Side-chain substitutions in a minibinder against a ParB/Sulfiredoxin domain protein

The target is a bacterial ParB/Sulfiredoxin domain-containing protein.

Target sequence: MSKKVEIKWLSEPEEHDYQAALSYLCLLYDEQTAITHADKLKRASISKFKAKDIFRASNLSLLGVSNAHVEKDQQKIKLGEQLSPLLLTRDPVNGKVIVADGYHRLCAVYTYDEDAVIPCKIA

Starting binder sequence: NGEDSNEEVELTPELRREVEDRAEDAVEYLFEKHDYVVLEILAYGVRFDRTRGEYDVFTANVFIRYRPVGSEREREAVLRPRIRLFKRR

The predicted pose of the binder on its target:
């Protein structure tokens, strides 16, 4: 039996992660609102949340290994490759957190260890 | 901060591919979030629209074939997202 591999994280999101978050937020919000959230995420500090808590706050369904993106992220975990921190948007009107970037990474991490502590930016 | 421009941005193969990837990822996530299984997704027809403030705006067509979770009934759609990339110049 092999030991669980420690999940490795980049210290900061990369520029393409912020671009992905903006692209998704533009489907949900008007342009100005989406840009405001993306800018705040760039300036935010890292916070840490458990994978299961992010799921509860976001009300997302769990995607399994049949999803190619989730499978790819699971391979990164097994190979010790670094994952980018998640980008989260607060939605207090609806009492939710939006996963603006990193849904597949969240699924991969949760499936590996639902109690895993995930570095995030939230705005 | 919202200032428009008609400055033309060259659509290199690399930039086109980046816009395609962003468009596909955003639309795919939207469908997955709403409990659809994405079966096939393809961005095509990328064009530069305009520069607005600190970002360049592109449009892409995104074909998606999908089914609701718990159903075998497949559906197809084409969406036309606008993709905004922060300027790199």
């Amino acid at each position: 039996m092999s030991k669980k591999v420690e999940i490795k994280w980049l210290s900061e999101p990369e520029e393409h992660d912020y671009q992905a978050a903006l692209s998704y937020l533009c489907l949900l919000y008007d342009e100005q609102t989406a840009i405001t959230h993306a800018d705040k995420l760039k300036r935010a500090s890292i916070s840490k949340f458990k994978a299961k808590d992010i799921f509860r706050a976001s009300n997302l369904s769990l995607l399994g290994v049949s999803n190619a993106h989730v499978e790819k992220d699971q391979q990164k975990i097994k190979l010790g490759e670094q994952l980018s921190p998640l980008l989260l948007t607060r939605d207090p009107v609806n009492g939710k957190v939006i996963v603006a970037d990193g849904y597949h990474r969240l699924c991969a991490v949760y499936t590996y260890d639902e109690d895993a502590v995930i570095p995030c930016k939230i705005a | 901060n919202g200032e428009d421009s008609n400055e033309e941005v060259e659509l290199t193969p690399e930039l086109r591919r980046e816009v395609e990837d962003r468009a596909e990822d955003a639309v795919e996530y939207l469908f997955e979030k709403h409990d659809y299984v994405v079966l096939e997704i393809l961005a095509y027809g990328v064009r530069f629209d305009r520069t607005r403030g600190e970002y360049d705006v592109f449009t892409a067509n995104v074909f998606i074939r999908y089914r609701p979770v718990g159903s075998e009934r497949e559906r197809e759609a084409v969406l036309r997202p606008r993709i905004r990339l922060f300027k790199r110049r």

Every structure here is computed, and every effect on binding comes from how a prediction model scores the interface, with nothing measured.

The starting design is our current lead. What happens with Phe86Asp, on the binder's fifth strand?

Prediction: The variant is far inferior by the score. Phe86 rests against target Gln19 and Lys42, whereas with aspartate the model cannot place the binder reliably. An acid might seem a good partner for that lysine, but the broad surface of the ring apparently matters more.

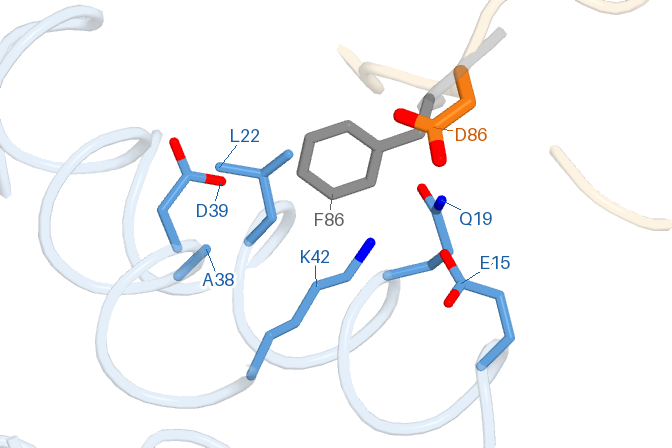
Phe86Asp is laid onto the lead's pose, with the old side chain gray, the new one orange and target residues, including Gln19 and Lys42, blue. In every panel, a dashed line is a polar contact in that particular model; only those that persist from model to model count as bonds in the text.

How does a charge reversal on the binder's first helix, Glu32Arg, compare with the lead?

Prediction: It scores as far inferior. Glu32 lies against target Leu63 and His104 and hydrogen-bonds to Asn67 and His104. Arginine yields no dependable complex, plausibly because it is longer and cannot accept hydrogen bonds as a carboxylate does.

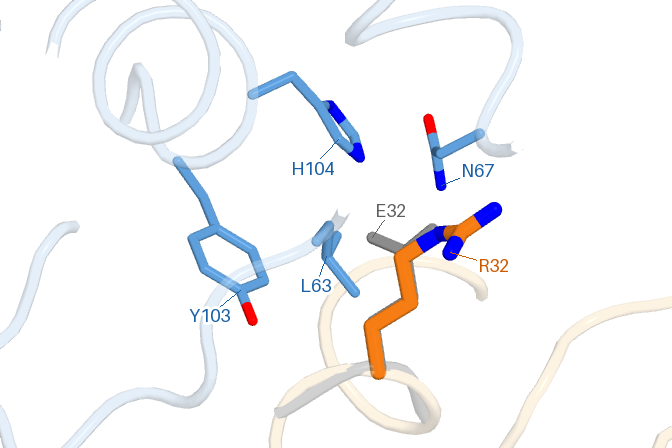
Glu32Arg is overlaid on the lead's pose beside target Leu63, Asn67 and His104.

On the same helix, what does Val27Phe do?

Prediction: This step is far inferior by the score. Val27 only grazes target Leu27, and with phenylalanine the binder's placement becomes uncertain. A light contact need not mean spare room, and the ring may simply be too large.

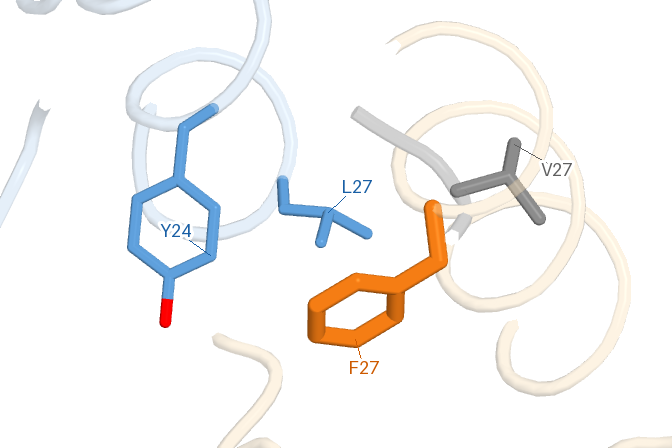
Val27Phe is shown with target Tyr24 and Leu27.

What do you expect from Ile83Thr, which puts a smaller, polar residue on the fifth strand?

Prediction: The score rates it far inferior. Ile83 makes only glancing contact with target Ser23, so the contacts do not explain why the variant lacks a convincing pose. Its hydrophobic side chain may support the binder's own fold.

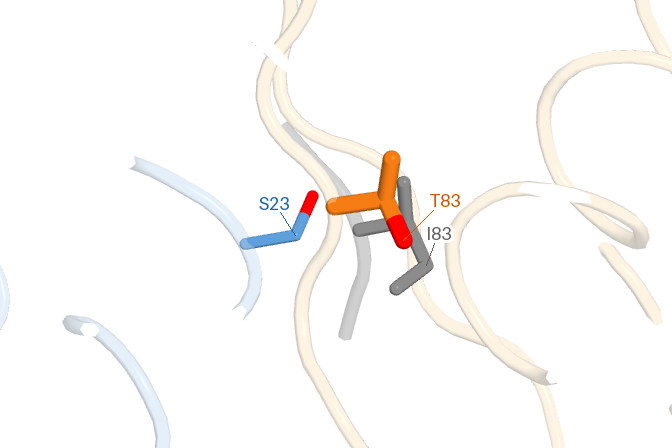
Ile83Thr is shown beside target Ser23.

Suppose the first helix trades an acid for an aromatic ring, with Glu28Tyr. What follows?

Prediction: The result is far inferior to the current lead. Glu28 hydrogen-bonds to target His69, and the tyrosine variant has no well-defined docking. Tyrosine can form hydrogen bonds too, but its bulk and lack of charge probably make it a poor substitute.

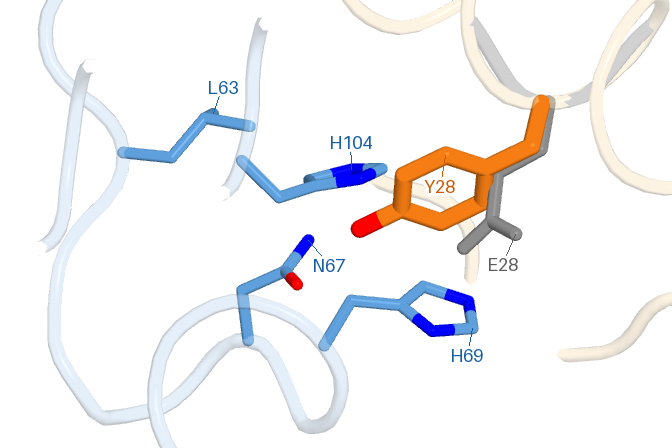
Glu28Tyr is laid onto the lead's pose near target Asn67, His69 and His104.

Where does Leu85Asn, on the fifth strand, leave the design?

Prediction: It is about level by the score, and the lead keeps leucine. Leu85 sits against target Gln19, which asparagine only brushes. Meanwhile binder Arg22 gains packing on target Ser23 and loses it on His16. Close packing at binder position 85 appears to contribute little.

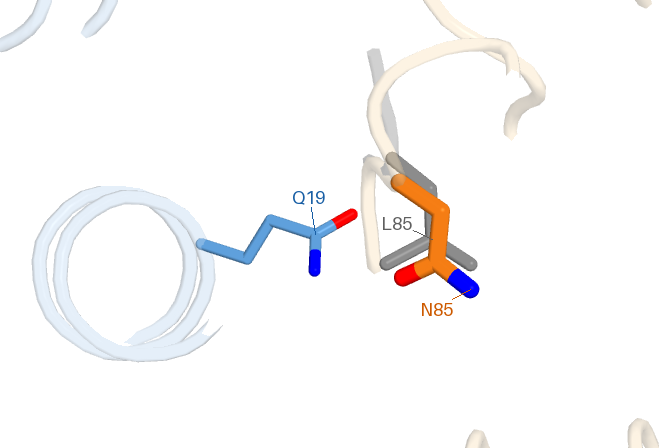
Leu85Asn is shown with target Gln19.

Does exchanging one isomer for another, Leu30Ile on the first helix, make a difference?

Prediction: Yes, the variant is far inferior by the score. Leu30 nestles against target Tyr24 and Leu27, while isoleucine leaves the complex unresolved. Both are hydrophobic, so shape is the likely cause: isoleucine branches next to the backbone, which moves its bulk and suits a helix less well.

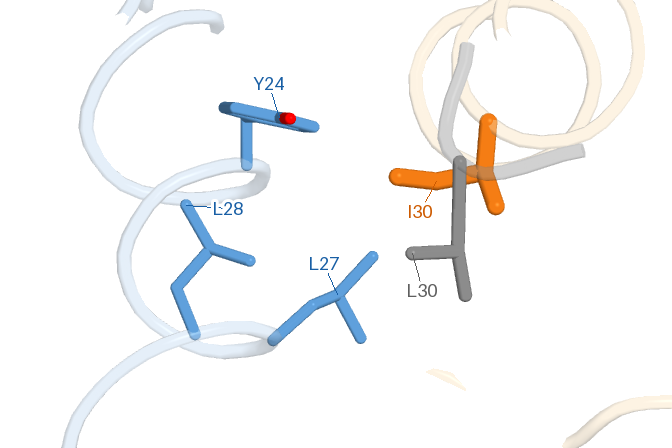
Leu30Ile is shown among target Tyr24, Leu27 and Leu28.

And what about a smaller residue at that position, Leu30Val?

Prediction: This too is far inferior. No trustworthy pose emerges to replace leucine's packing on target Tyr24 and Leu27. Valine shares isoleucine's early branch and has less reach, which supports the idea that this patch needs leucine's shape.

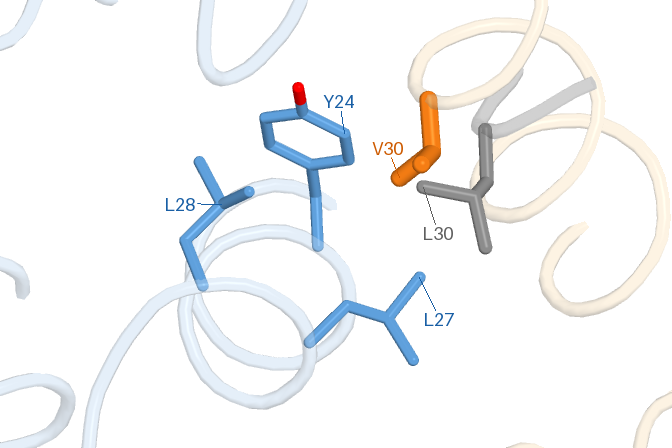
Leu30Val is shown among target Tyr24, Leu27 and Leu28.

Next door on the helix, Tyr29Phe removes a hydroxyl. How does it fare?

Prediction: The score is essentially unchanged, and tyrosine stays. Tyr29 packs against target Tyr24, Val99 and Tyr103 and hydrogen-bonds to the Val99 backbone. Phenylalanine gives up that bond, keeps the packing and adds target Ala100. The ring seems to do most of the work, although the added contact may offset the lost bond.

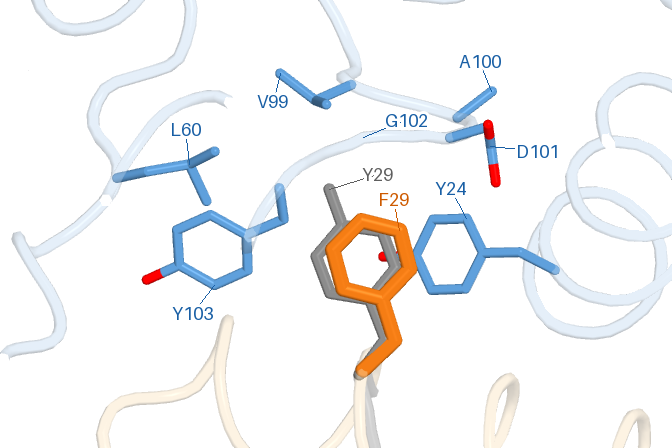
Tyr29Phe is shown with target Tyr24, Val99, Ala100 and Tyr103.

What if the helix takes Glu28Gln, exchanging an acid for its amide?

Prediction: Glutamine is inferior by the score, though the drop is smaller than with tyrosine. The lead's hydrogen bond to target His69 gives way to an uncertain pose. Since glutamine is nearly the size of glutamate, both substitutions at this position suggest that the carboxylate itself matters.

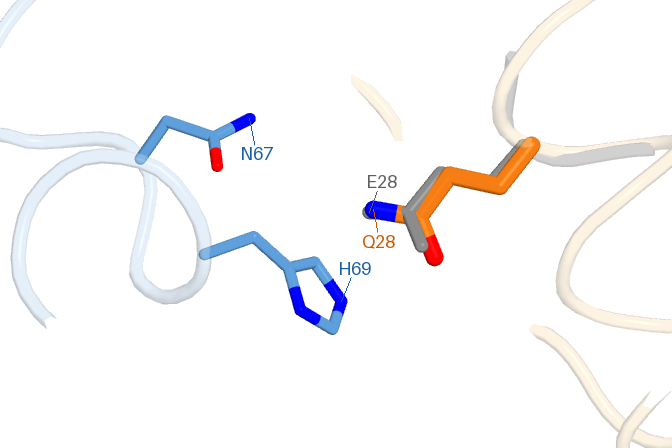
Glu28Gln is shown beside target Asn67 and His69.

How does the same helix respond to a longer, polar side chain, with Ala26Gln?

Prediction: The design comes out far inferior. Ala26 sits directly against target Ser23, and with glutamine the model finds no settled arrangement. The helix probably approaches the target too closely here to fit a long side chain.

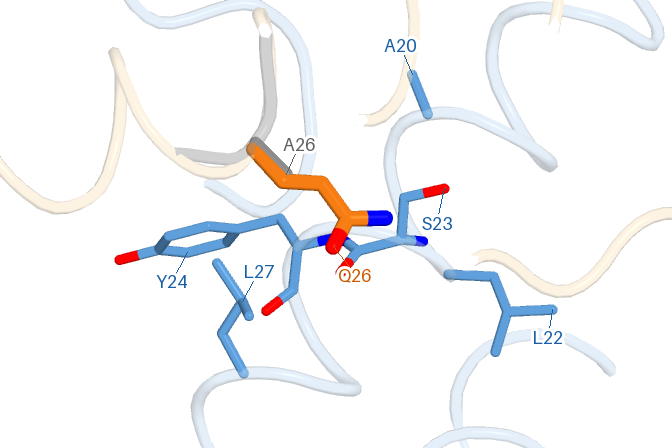
Ala26Gln is overlaid on the lead's pose near target Ala20, Ser23 and Tyr24.

Now consider a short, neutral residue on that helix. What does Glu32Ser give?

Prediction: By the score it is far inferior, and the starting design remains the current lead. The binder again has no reliable placement. Serine is probably too short to reproduce glutamate's contacts with target Leu63, Asn67 and His104. Taken with the arginine result, this suggests a need for both reach and a hydrogen-bond acceptor.

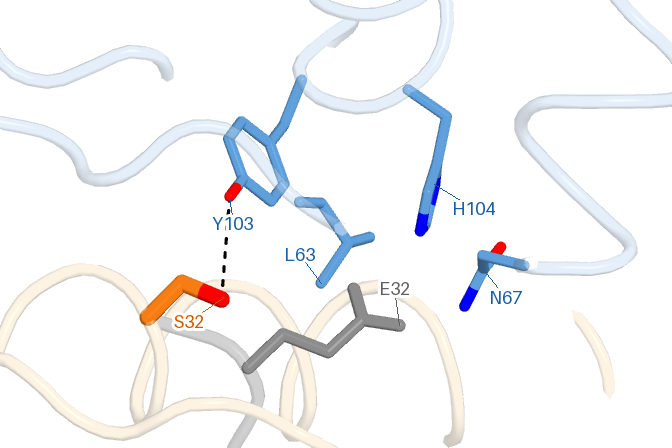
Glu32Ser is shown with target Leu63, Asn67 and His104.

Back on the fifth strand, Arg84Phe replaces a positive charge with a ring. Which way does this step go?

Prediction: It is far superior by the score and becomes the current lead. Arg84 lies against target Cys26 and Glu31, forming a salt bridge with the latter. Phenylalanine loses the bridge but still touches both, extends to target Leu22 and Ile35, and makes a backbone hydrogen bond to Ser23. This largely nonpolar patch probably suits a ring better than a charge.

Other contacts move as well. Binder Arg52 gains a hydrogen bond to target Gln32 and packing on Ile35, while binder Glu54 comes close to the like charge of target Asp39. Binder Arg22 loses its packing on target His16 and Gln19, as does binder Ala26 on target Ser23.

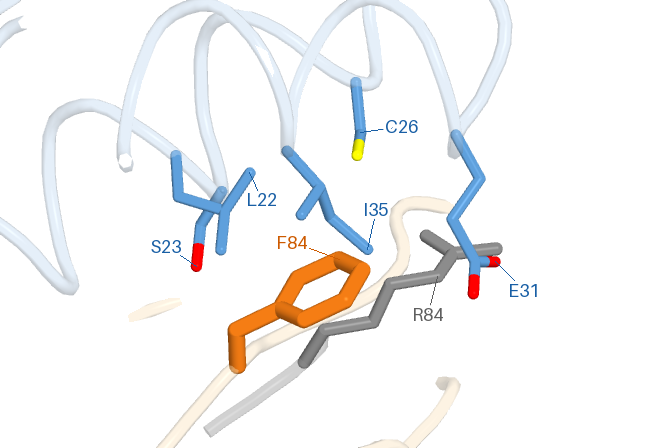
Arg84Phe is shown among target Leu22, Ser23, Cys26, Glu31 and Ile35.

With Phe84 carried forward, what is the effect of Arg22Val on the first helix?

Prediction: The variant is far inferior to the new lead. Arg22 now only skims target His16 and Gln19, and valine just reaches Ser23 in a shifted pose. Binder Leu30 comes away from target Tyr24 and Leu27. Binder Glu28 trades its hydrogen bond to target His69 for bonds to Asn67 and His104, and binder Glu24 takes over His69. Arginine's faint contacts hardly explain this, but a short, branched residue may disturb the helix or how it sits.

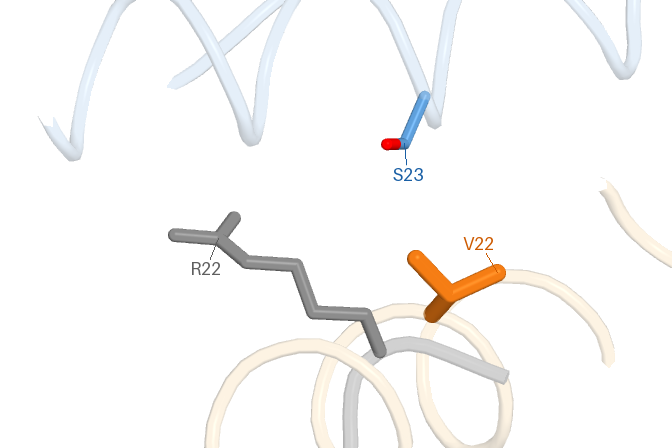
Arg22Val is shown near target Ser23, with the old binder laid onto the new pose.

What would you predict for Arg22Lys at the same site?

Prediction: The two designs score about alike, so arginine is retained. Lysine holds no lasting contact with the target, dropping even the light touch on His16 and Gln19. Those contacts therefore seem dispensable. What lysine shares with arginine, and valine lacks, is length, positive charge and a good fit to a helix, and any of these could matter.

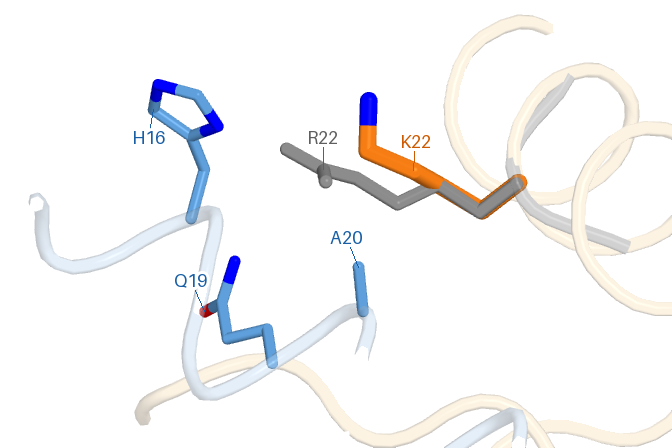
Arg22Lys is shown with target His16, Gln19 and Ala20.

Moving to the binder's third strand, how does Tyr55Leu compare?

Prediction: Leucine is far inferior by the score. In the current lead Tyr55 leans on target Leu22, which leucine scarcely reaches. Binder Arg52 also loses its packing on target Glu31, and binder Glu54 loses a salt bridge to target Lys42 along with its unfavorable closeness to Asp39. The larger ring may help seat this part of the sheet.

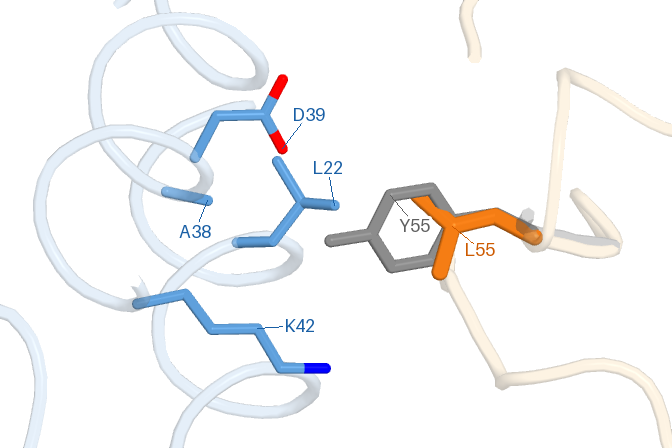
Tyr55Leu is shown with target Leu22, Ala38, Asp39 and Lys42.

In the loop after the first helix, Asp35Asn removes a charge. Does the score move?

Prediction: Hardly at all, and the lead keeps aspartate. Both side chains hydrogen-bond to target Ser61. A serine hydroxyl can pair with an amide as well as an acid, so the charge appears unnecessary here.

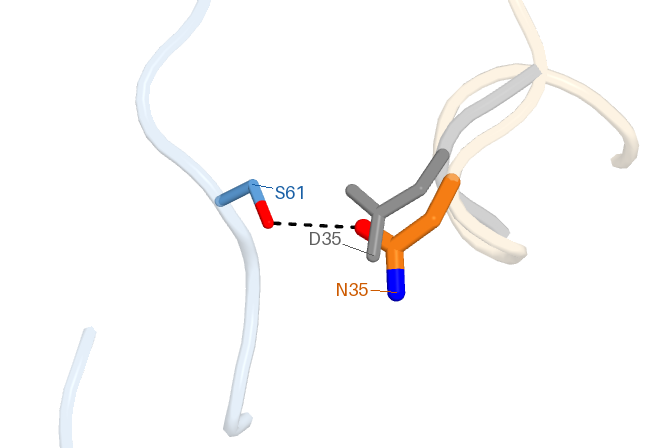
Asp35Asn is shown beside target Ser61.

Near the end of the first helix, what comes of Lys33Val?

Prediction: Valine is superior by the score and joins Phe84 in the current lead. Before this step, Lys33 lies against target Tyr24, Leu60, Val99 and Tyr103, with hydrogen bonds to Tyr24 and the Val99 backbone. Valine keeps only the packing on Leu60 and Tyr103. One reading is that burying lysine's charge among these largely nonpolar residues costs more than its hydrogen bonds return.

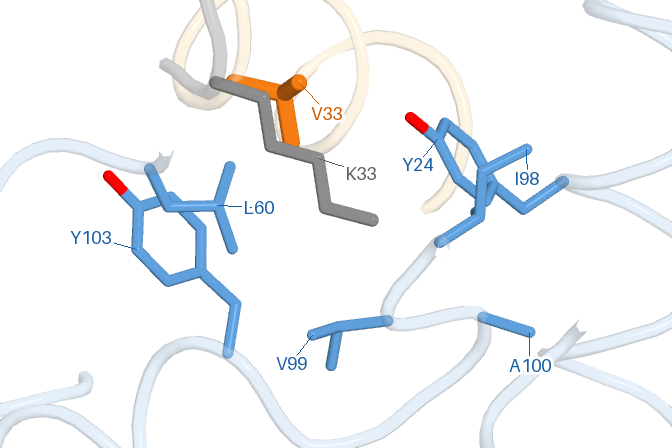
Lys33Val is shown among target Tyr24, Leu60, Val99 and Tyr103.

On that background, what does Ile83Val do on the fifth strand?

Prediction: It scores on a par with the lead and is not carried forward. Valine grazes target Ser23 just as isoleucine does, and binder Tyr29 gains packing on target Val99. Threonine, similar in shape to valine, is far inferior in its own step, which suggests that this position needs hydrophobic character, although that comparison uses an earlier lead.

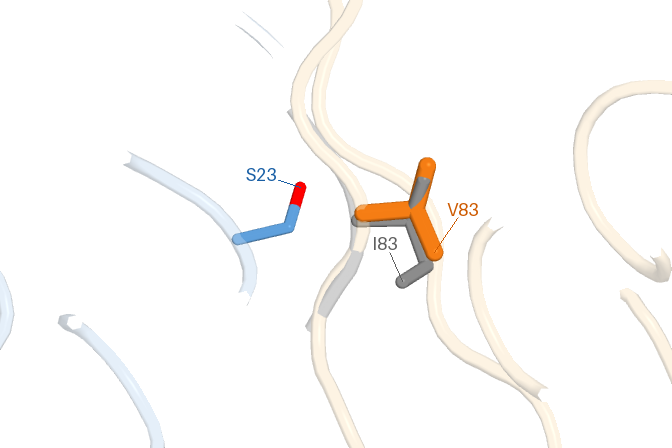
Ile83Val is shown beside target Ser23.

The best design overall is Lys33Val/Arg84Phe. It is far superior to the start by the score, and its interface is predicted with confidence.

Final binder sequence: NGEDSNEEVELTPELRREVEDRAEDAVEYLFEVHDYVVLEILAYGVRFDRTRGEYDVFTANVFIRYRPVGSEREREAVLRPRIFLFKRR

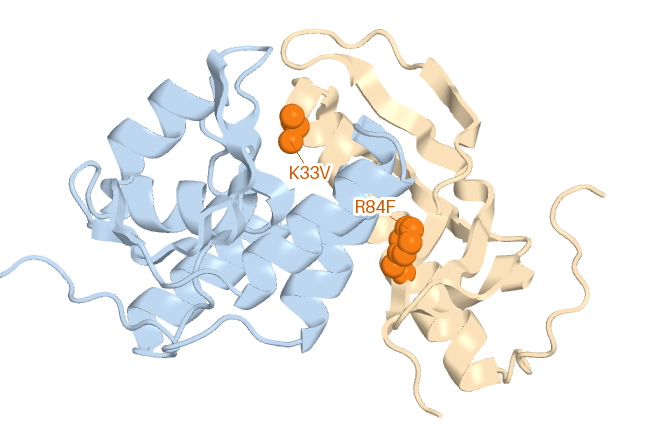
The whole final complex is shown with the target pale blue, the binder pale orange and the side chains of binder Val33 and Phe84 as orange spheres.

What, then, does this target want from a binder? Along the binder's first helix, the predictions favor glutamate at 28, facing target His69, and at 32, facing target Asn67 and His104. They favor an aromatic ring at 29 against target Tyr24 and Tyr103, leucine at 30 against Tyr24 and Leu27, and a compact nonpolar valine at 33 against Leu60 and Tyr103.

On the binder's sheet, they favor aromatic side chains: Phe84 on the target patch of Leu22, Cys26 and Ile35, Tyr55 against target Leu22, and Phe86 against target Glu15 and Gln19. There is more freedom elsewhere in the binder, with arginine or lysine at 22, aspartate or asparagine at 35, isoleucine or valine at 83, and leucine or asparagine at 85.

For predicted binding, the changes to avoid in the binder are added bulk at 26 or 27, valine at 22, isoleucine or valine at 30, loss of the acids at 28 or 32, threonine at 83, and loss of the rings at 55 or 86.